Designing a minibinder against Mediator subunit 22

A long, largely nonpolar helical surface poses a particular chemical problem: hydrophobic side chains can shelter it from water, but they offer little of the directionality that holds a partner in one position. The target here, Mediator of RNA polymerase II transcription subunit 22 from Endopterygota, presents such a surface, with lysines and an aspartate toward one end. The binder has 70 residues and begins as two helices joined by an acidic loop. Every structure and every effect on binding described here comes from computation, not experiment.

Target sequence: MHRNLPQNKEALLKSYTTRLKEDVKSMLENFEEIIKLAKGENDSQLNRMTQIEQDTFEMQVRAANIVRAGESLMKLVSDIKQYLILNDFPSVNEAITQNSKLFRTKQQECDQKLMSLRDDIAADLYDLEDEYFTSIYK

Starting binder sequence: MRRSSSSSGTRRILGRIISFFSAFFSLALSVADILEELYDDDDDDDDDDEKEEILEKLDSIEAGLSVLIS

The predicted pose of the binder on its target:
């Protein structure tokens, strides 16, 4: 089996860097859009009922993207750990197999928790929009 | 238009969201530092202590992400 040329290592590290940059960019874009929704910058474009429905849907999309970015970063960290273990100790193949199984189980647990967080964030933001619009409609 | 009295609940929820993003970006910066370290000093085979330190940092980042999403 052919492997472990410097080119393979550099390409792998570049891949990790690219994945990190994409996760950060996605999180930053969603943060900016959530701040814009909280400020109400889109109020002048549509009537209030359509605006509320669009804001609620966009918040749900942003919450889903946040969960996806968190999952991606968790996977990236797991992959970097696996890479370091492989390179340091040729005799750690058994440990890597056990770690890979553990990481899959933990990833499944994190997916469930991130979905629950997504639902909680969406509910909190929906309640925030309700409170805001109820306050101004009195 | 009356907006001032309901803004405390809004500020609390926004504060939770800002704290979430701040924690995520702090963890992402830690990963970026680790990747740059791997790029620059990855040729030292005798530096097992440095790689163990990096693995410990990665474990700490994983723990932080687990807390963040709980």
């Amino acid at each position: 089996m052919h492997r472990n040329l410097p080119q393979n290592k550099e390409a792998l590290l570049k891949s990790y860097t690219t994945r990190l940059k994409e996760d950060v960019k996605s999180m930053l874009e969603n943060f900016e859009e959530i701040i814009k929704l909280a400020k109400g910058e889109n109020d002048s474009q549509l009537n209030r009922m359509t605006q509320i429905e669009q804001d609620t849907f966009e918040m749900q999309v942003r919450a889903a993207n946040i969960v996806r970015a968190g999952e991606s970063l968790m996977k990236l960290v797991s992959d970097i750990k696996q890479y370091l273990i492989l390179n340091d100790f040729p005799s750690v193949n058994e440990a890597i197999t056990q770690n890979s199984k553990l990481f899959r189980t933990k990833q499944q647990e994190c997916d469930q928790k991130l979905m629950s967080l997504r639902d909680d964030i969406a509910a909190d933001l929906y309640d925030l929009e309700d409170e805001y619009f109820t306050s101004i409609y009195k | 238009m009356r907006r001032s009295s309901s803004s405390s609940g809004t500020r609390r929820i926004l504060g939770r969201i800002i704290s979430f993003f701040s924690a995520f970006f702090s963890l992402a910066l830690s990963v970026a530092d680790i990747l740059e370290e791997l790029y620059d000093d990855d040729d030292d085979d005798d530096d097992d202590d440095e790689k163990e330190e990096i693995l410990e940092k990665l474990d700490s980042i994983e723990a932080g992400l687990s807390v963040l999403i709980s």

Each candidate is made from the running best, initially the starting binder, and compared with it.

1. K51R changes a lysine in the binder's second helix that forms a salt bridge with target Asp88. The substitution is predicted to be tolerated, with no real gain, and is not kept. Arginine preserves the bridge and adds a hydrogen bond to the backbone of target Leu84, but binder Asp42 loses its bridge to target Lys9. The gain and loss may cancel.

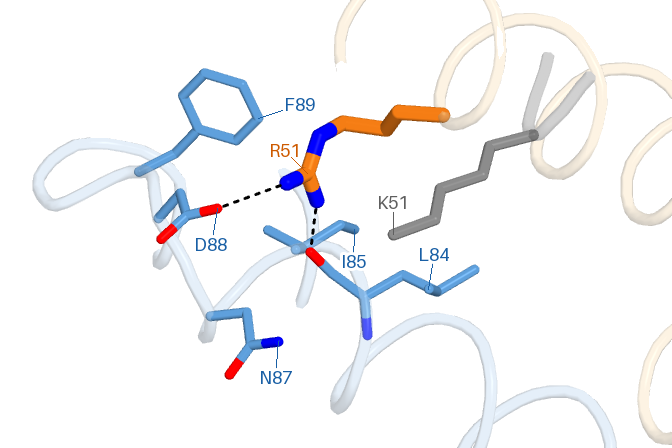
K51R beside target Leu84, Asn87 and Asp88, with the old side chain gray, the new one orange and target residues blue. Here and below, any dashes link polar atoms that lie close in one sampled model; the discussion ignores those that don't recur across predictions.

2. Y39A shortens a tyrosine that rests against target Leu13 at the end of the binder's first helix. Predicted binding is stronger, and this becomes the running best. Alanine only grazes that leucine, while binder Phe21 trades target Ile34 and Ile66 for Leu28. Alanine's preference for helices, or the removal of bulk, may let the helix settle more comfortably.

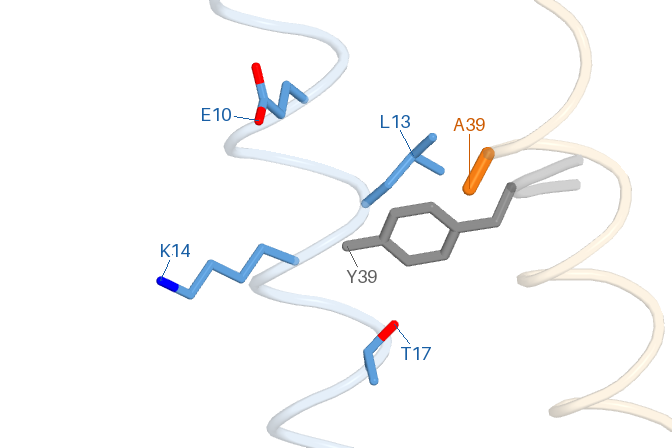
Y39A with target Glu10, Leu13, Lys14 and Thr17.

3. I13F replaces an isoleucine, early in the first helix, that touches target Asp124. Predicted affinity is higher, and Phe13 is carried forward alongside Ala39. The binder repositions, placing the ring against target Ile34, Met59 and Ala63. These nonpolar neighbors probably suit a hydrophobic side chain better than a carboxylate does.

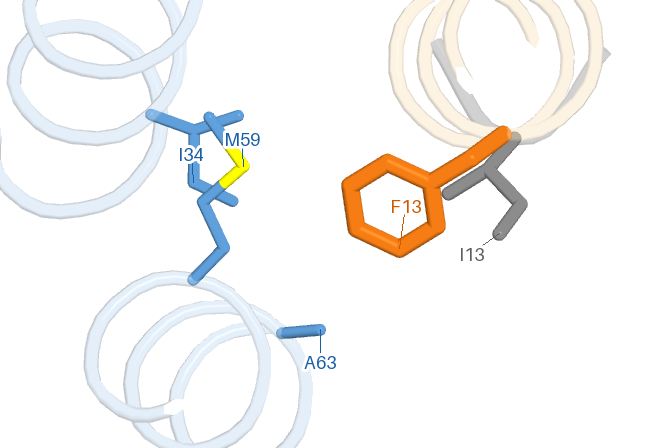
I13F with target Ile34, Met59 and Ala63, the old binder overlaid on the new pose.

4. L35P and E36A alter neighbors in the first helix. Leu35 lies against target Tyr16, Thr17 and Ile80, whereas Glu36 has no lasting partner on the target. The pair is predicted to be severely damaging and is dropped. The binder can no longer be placed reliably. Proline, which lacks the amide hydrogen a helix needs, is the likely culprit, although the substitutions are not tested apart.

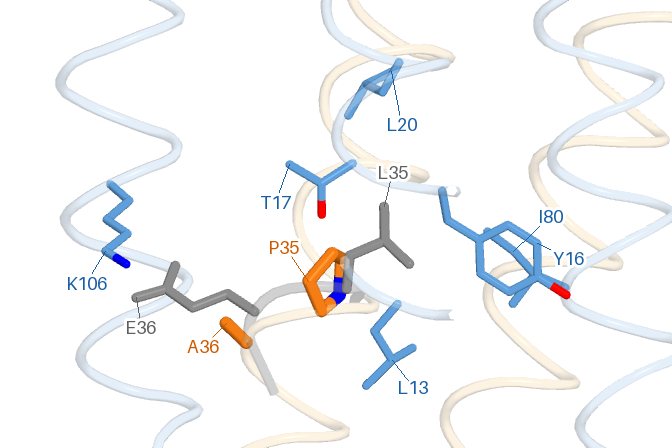
L35P and E36A overlaid on the earlier pose, near target Tyr16, Thr17, Leu20 and Ile80.

5. E37R reverses a first-helix charge that does not engage the target, and L58P replaces a second-helix leucine nestled against target Val77, Ile80 and Lys81. Predicted binding is weaker, so neither is retained. Neither new residue holds on to the target, and the binder moves, with its Ser19 and Phe20 meeting target Lys113. Losing the leucine and distorting its helix could explain this, but Arg37 may contribute.

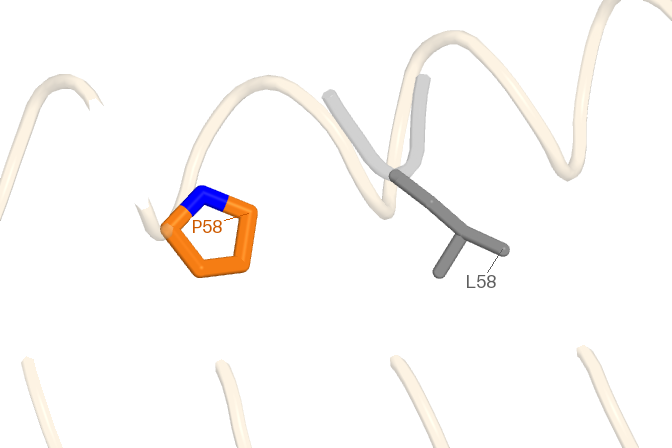
L58P, with the old binder overlaid on the new pose and no target residue near enough to draw.

6. A28E puts a carboxylate midway along the first helix, where alanine lightly brushes target Leu20, Val24 and Leu73. Predicted affinity falls, and the alanine stays. Glutamate presses against target Leu20 and Val24, while binder Phe24 loses target Asp23 and Val24 as the binder adjusts. A longer side chain may crowd this spot, and burying a charge would add to the cost.

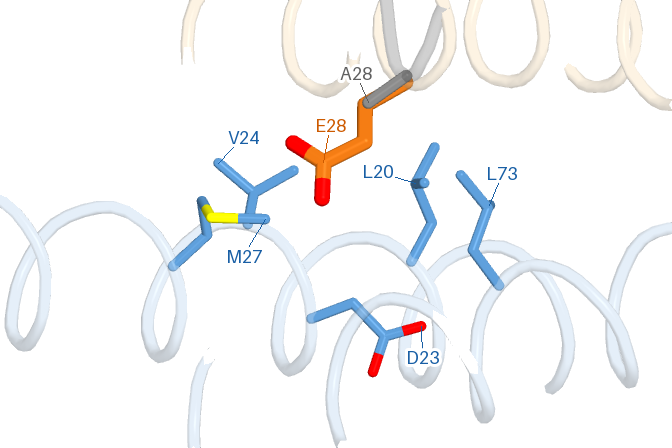
A28E with target Leu20, Val24 and Leu73, the old binder overlaid on the new pose.

7. E50F replaces a second-helix glutamate that makes no persistent contact with the target. Predicted binding is essentially unchanged, and the running best stands. The ring finds target Lys21 and Val24 in a different arrangement, where binder Phe20 meets target Leu114 but binder Ile54 leaves target Leu84. One set of contacts seems simply to replace another.

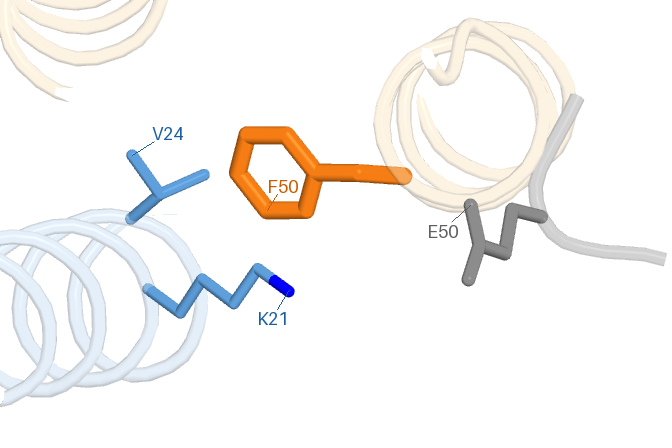
E50F with target Lys21 and Val24, the old binder overlaid on the new pose.

8. M1R and R2Q change the binder's N-terminal tail, where neither residue engages the target. They are predicted to be tolerated but bring no benefit and are not kept. Although the binder moves, both new residues remain unengaged, as might be expected of a flexible terminus.

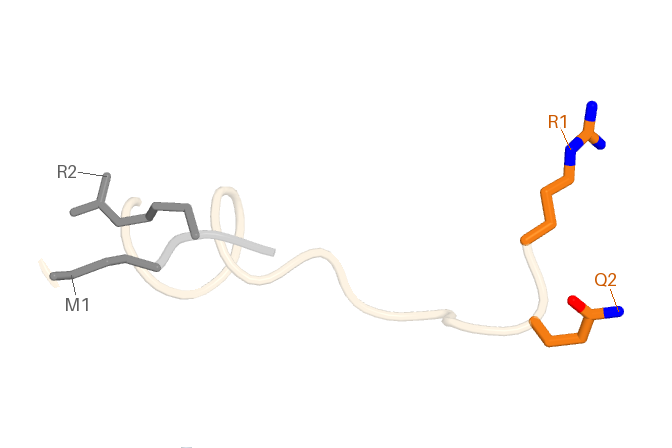
M1R and R2Q, with the old binder overlaid on the new pose and no target residue in range.

9. E50L returns to the binder's unengaged Glu50 with an aliphatic side chain. Predicted affinity is lower, and glutamate is retained. Leucine reaches target Leu20 and Lys21, while binder Ile54 and Leu55 leave target Leu84 and Lys81, respectively. A hydrophobic residue here seems to invite an alternative arrangement, but the contacts do not explain why leucine fares worse than phenylalanine.

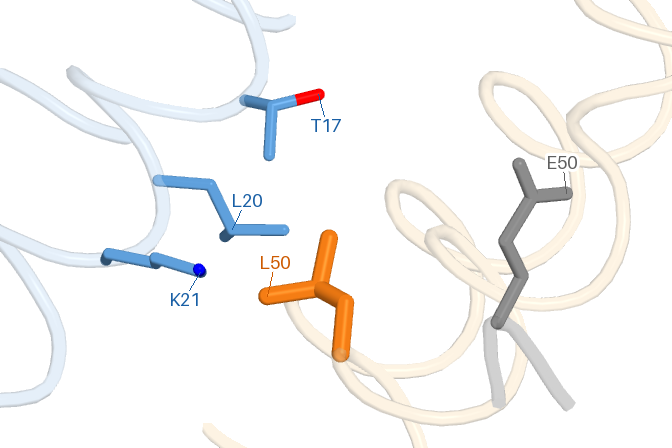
E50L with target Thr17, Leu20 and Lys21, the old binder overlaid on the new pose.

10. I18L and A28M both fall in the first helix, where Ile18 touches target Phe31 and Ala28 skims target Leu20, Val24 and Leu73. Predicted binding is much weaker, and both are discarded. Leu18 keeps the phenylalanine contact, and Met28 reaches target Leu20, Val24 and Met27. As with Glu28, binder Phe24 loses target Asp23 and Val24, suggesting crowding even without a charge, though Leu18 may share the blame.

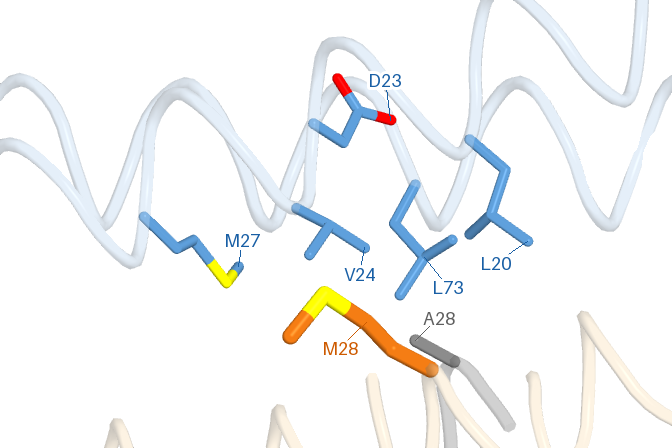
A28M with target Leu20, Val24, Met27 and Leu73.

11. L29I swaps a first-helix leucine, which has no regular target partner, for its isomer. Predicted affinity stays about level, so the running best is unchanged. The binder moves, but isoleucine finds no partner either, so side-chain shape probably matters little here.

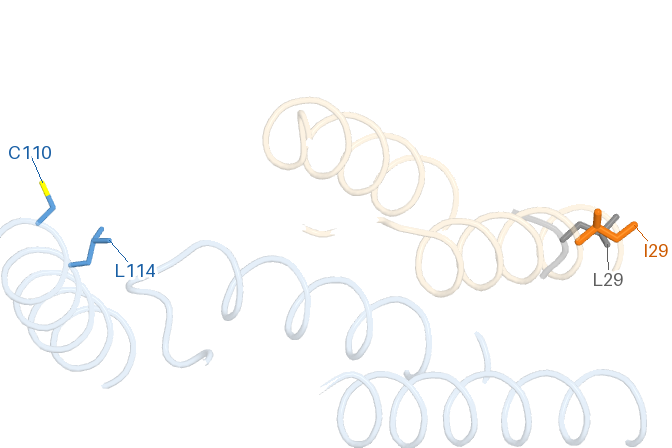
L29I with target Cys110 and Leu114.

12. R11N and L14N place asparagines early in the first helix, where Arg11 is unengaged and Leu14 rests on target Ala38. The combination is predicted to be damaging and is set aside. Neither asparagine holds a target contact, and the binder repositions. The lost nonpolar contact and asparagine's weak helix preference are plausible causes, but the two substitutions cannot be separated.

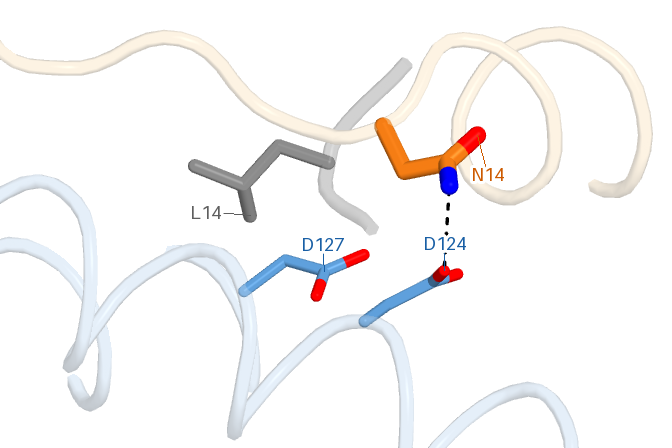
L14N with target Asp124 and Asp127, the old binder overlaid on the new pose.

13. K57I replaces a second-helix lysine that has no stable contact with the target. Predicted affinity is far lower, and the lysine stays. No dependable binding arrangement emerges, and no lost lysine contact accounts for that. Exchanging a charged, helix-friendly residue for a hydrophobic one branched at the beta carbon may unsettle the binder itself.

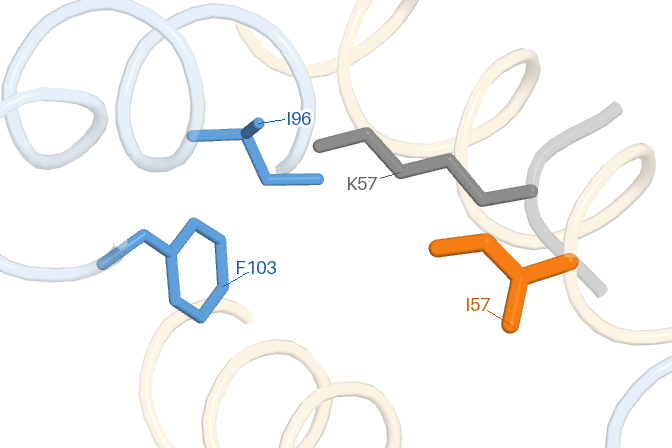
K57I overlaid on the earlier pose, near target Ile96 and Phe103.

14. I61M alters a second-helix isoleucine that just grazes target Val77. Predicted binding weakens, and the substitution is not kept. Methionine makes no lasting contact, and as the binder moves, its Leu58 loses target Ile80 and its Leu65 loses target Leu73. The more rigid isoleucine may help position these neighbors.

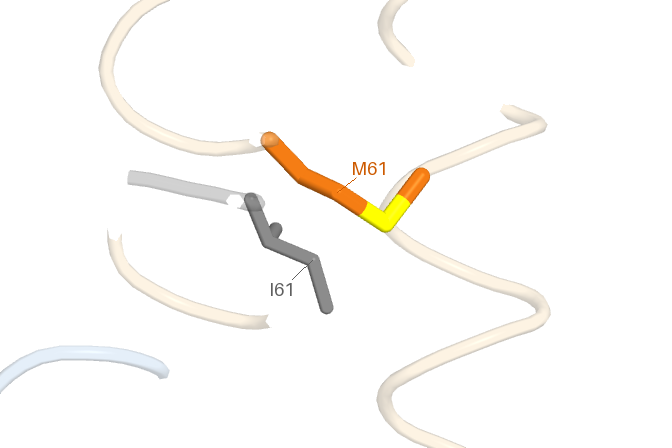
I61M, with the old binder overlaid on the new pose and no target residue close enough to show.

15. I54V and L58T shrink residues a turn apart in the second helix. Ile54 contacts target Leu84, and Leu58 contacts target Val77, Ile80 and Lys81. Together they are predicted to be damaging, and neither is carried forward. Both new residues disengage, and binder Leu55 loses target Lys81 and Leu84. Shorter side chains probably cannot fill this hydrophobic seam, although their separate effects are unknown.

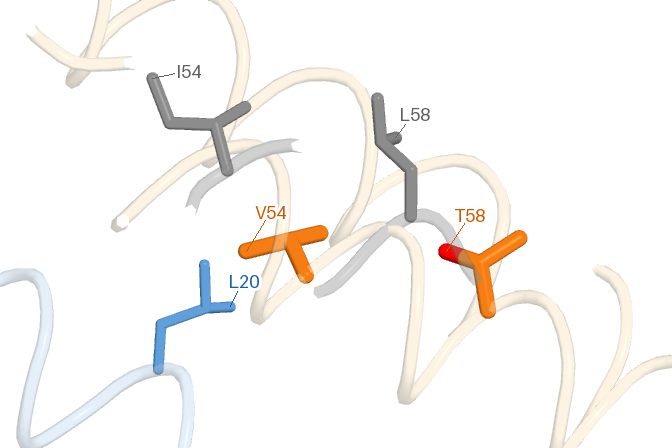
I54V and L58T with target Leu20, the old binder overlaid on the new pose.

16. K57V puts valine in place of the binder's unengaged Lys57. Predicted binding is far weaker, leaving the running best as it is. As with isoleucine, the binder has no reliable placement. Both replacements are uncharged and beta-branched, so either lost charge or reduced helix stability could be responsible.

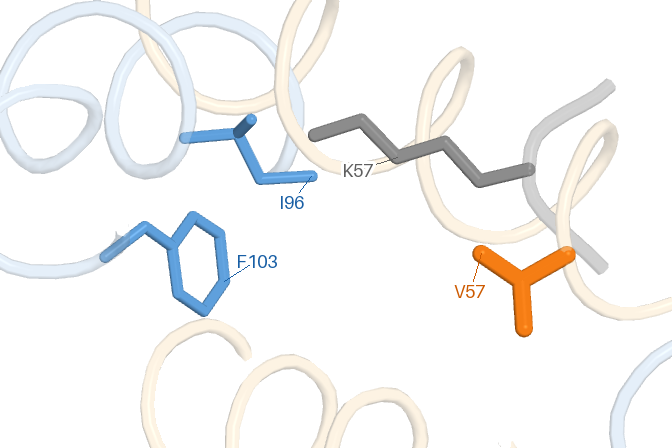
K57V overlaid on the earlier pose, near target Ile96 and Phe103.

17. I17V and K51R alter one residue in each helix. Ile17 touches target Phe31, Ile34 and Ile66, while Lys51 now only brushes target Leu84, Asn87 and Asp88. The pair is predicted to be advantageous and joins the running best. With the binder repositioned, Val17 keeps target Phe31 and Ile34, and Arg51 forms a salt bridge with target Asp88 and a hydrogen bond to the Leu84 backbone. Arginine's reach may restore a faded polar anchor, but it gave no gain alone in the starting binder, so the credit remains shared.

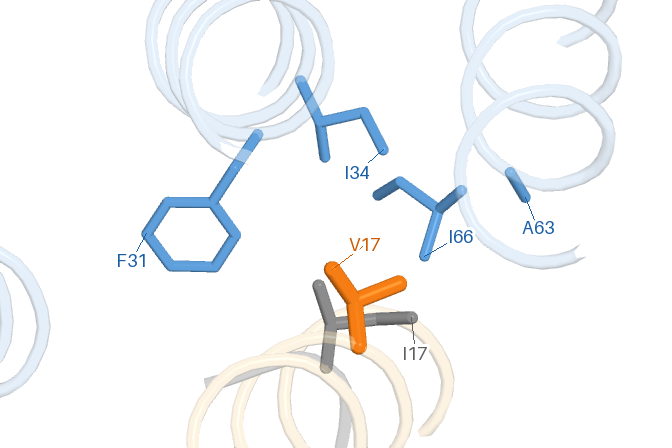
I17V with target Phe31, Ile34, Ala63 and Ile66.

18. L58N changes only the binder leucine lying against target Val77, Ile80 and Lys81. Predicted affinity drops sharply, and leucine is retained. Asparagine does not engage the target, and the binder moves, with its Val17 losing target Ile34 and its Arg16 pairing with target Asp120. Consistent with the proline and threonine candidates, this suggests that Leu58 helps hold the whole binder in register.

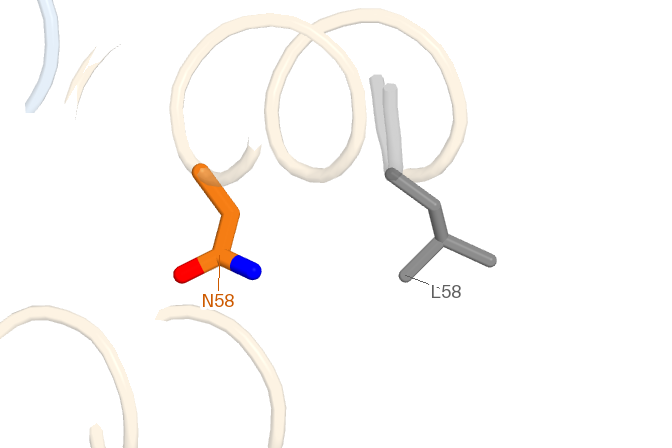
L58N, with the old binder overlaid on the new pose and no target residue within drawing range.

19. F24L and D41I change the first helix and the loop. Phe24 spreads across target Asp23, Val24, Met27, Ala69, Gly70 and Leu73, and Asp41 touches target Ser91. Predicted binding is stronger, and both substitutions are kept. The binder resettles with Leu24 against target Met27 and Gly70, its Val31 reaching target Leu73, and the Ile41 backbone hydrogen-bonding to target Lys9. Less bulk may permit a closer fit, or the loop may sit better; either substitution could account for the gain.

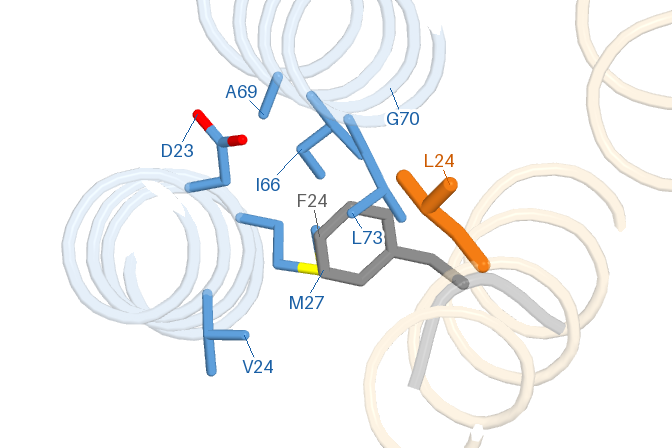
F24L with target Asp23, Val24, Met27, Gly70 and Leu73.

The overall best is candidate 19, which carries I13F, I17V, F24L, Y39A, D41I and K51R. Its predicted binding is much stronger than that of the starting binder, and its interface is modelled with confidence.

Final binder sequence: MRRSSSSSGTRRFLGRVISFFSALFSLALSVADILEELADIDDDDDDDDEREEILEKLDSIEAGLSVLIS

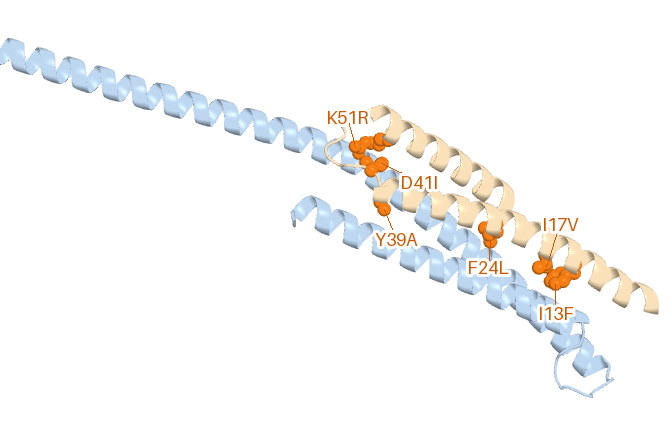
The final complex, with the target pale blue, the binder pale orange and side chains that differ from the start as orange spheres.

The predictions favor a continuous hydrophobic face with carefully sized side chains. On the binder's first helix, that means an aromatic Phe13 against target Met59 and Ala63, Val17 and Phe21 around target Phe31, Leu24 over target Met27 and Gly70, and Leu35 against target Tyr16 and Ile80, with small alanines at positions 28 and 39. On the second helix, Leu58 against target Val77, Ile80 and Lys81 is the best-supported anchor, flanked by the aliphatic Ile54, Leu55 and Leu65.

Charge is favored at the margins, where binder Arg51 pairs with target Asp88, binder Asp59 and Glu62 with target Lys81, and binder Asp43 with target Lys9. Support for Val17, Leu24, Ile41 and Arg51 comes only from paired substitutions, and several other contacts were never varied.

The predictions argue against proline within the helices, short polar residues at position 58, longer side chains at 28, methionine at 61 and beta-branched hydrophobic replacements for Lys57. They also give no reason to add hydrophobic bulk at position 50, where new contacts come at the expense of existing ones.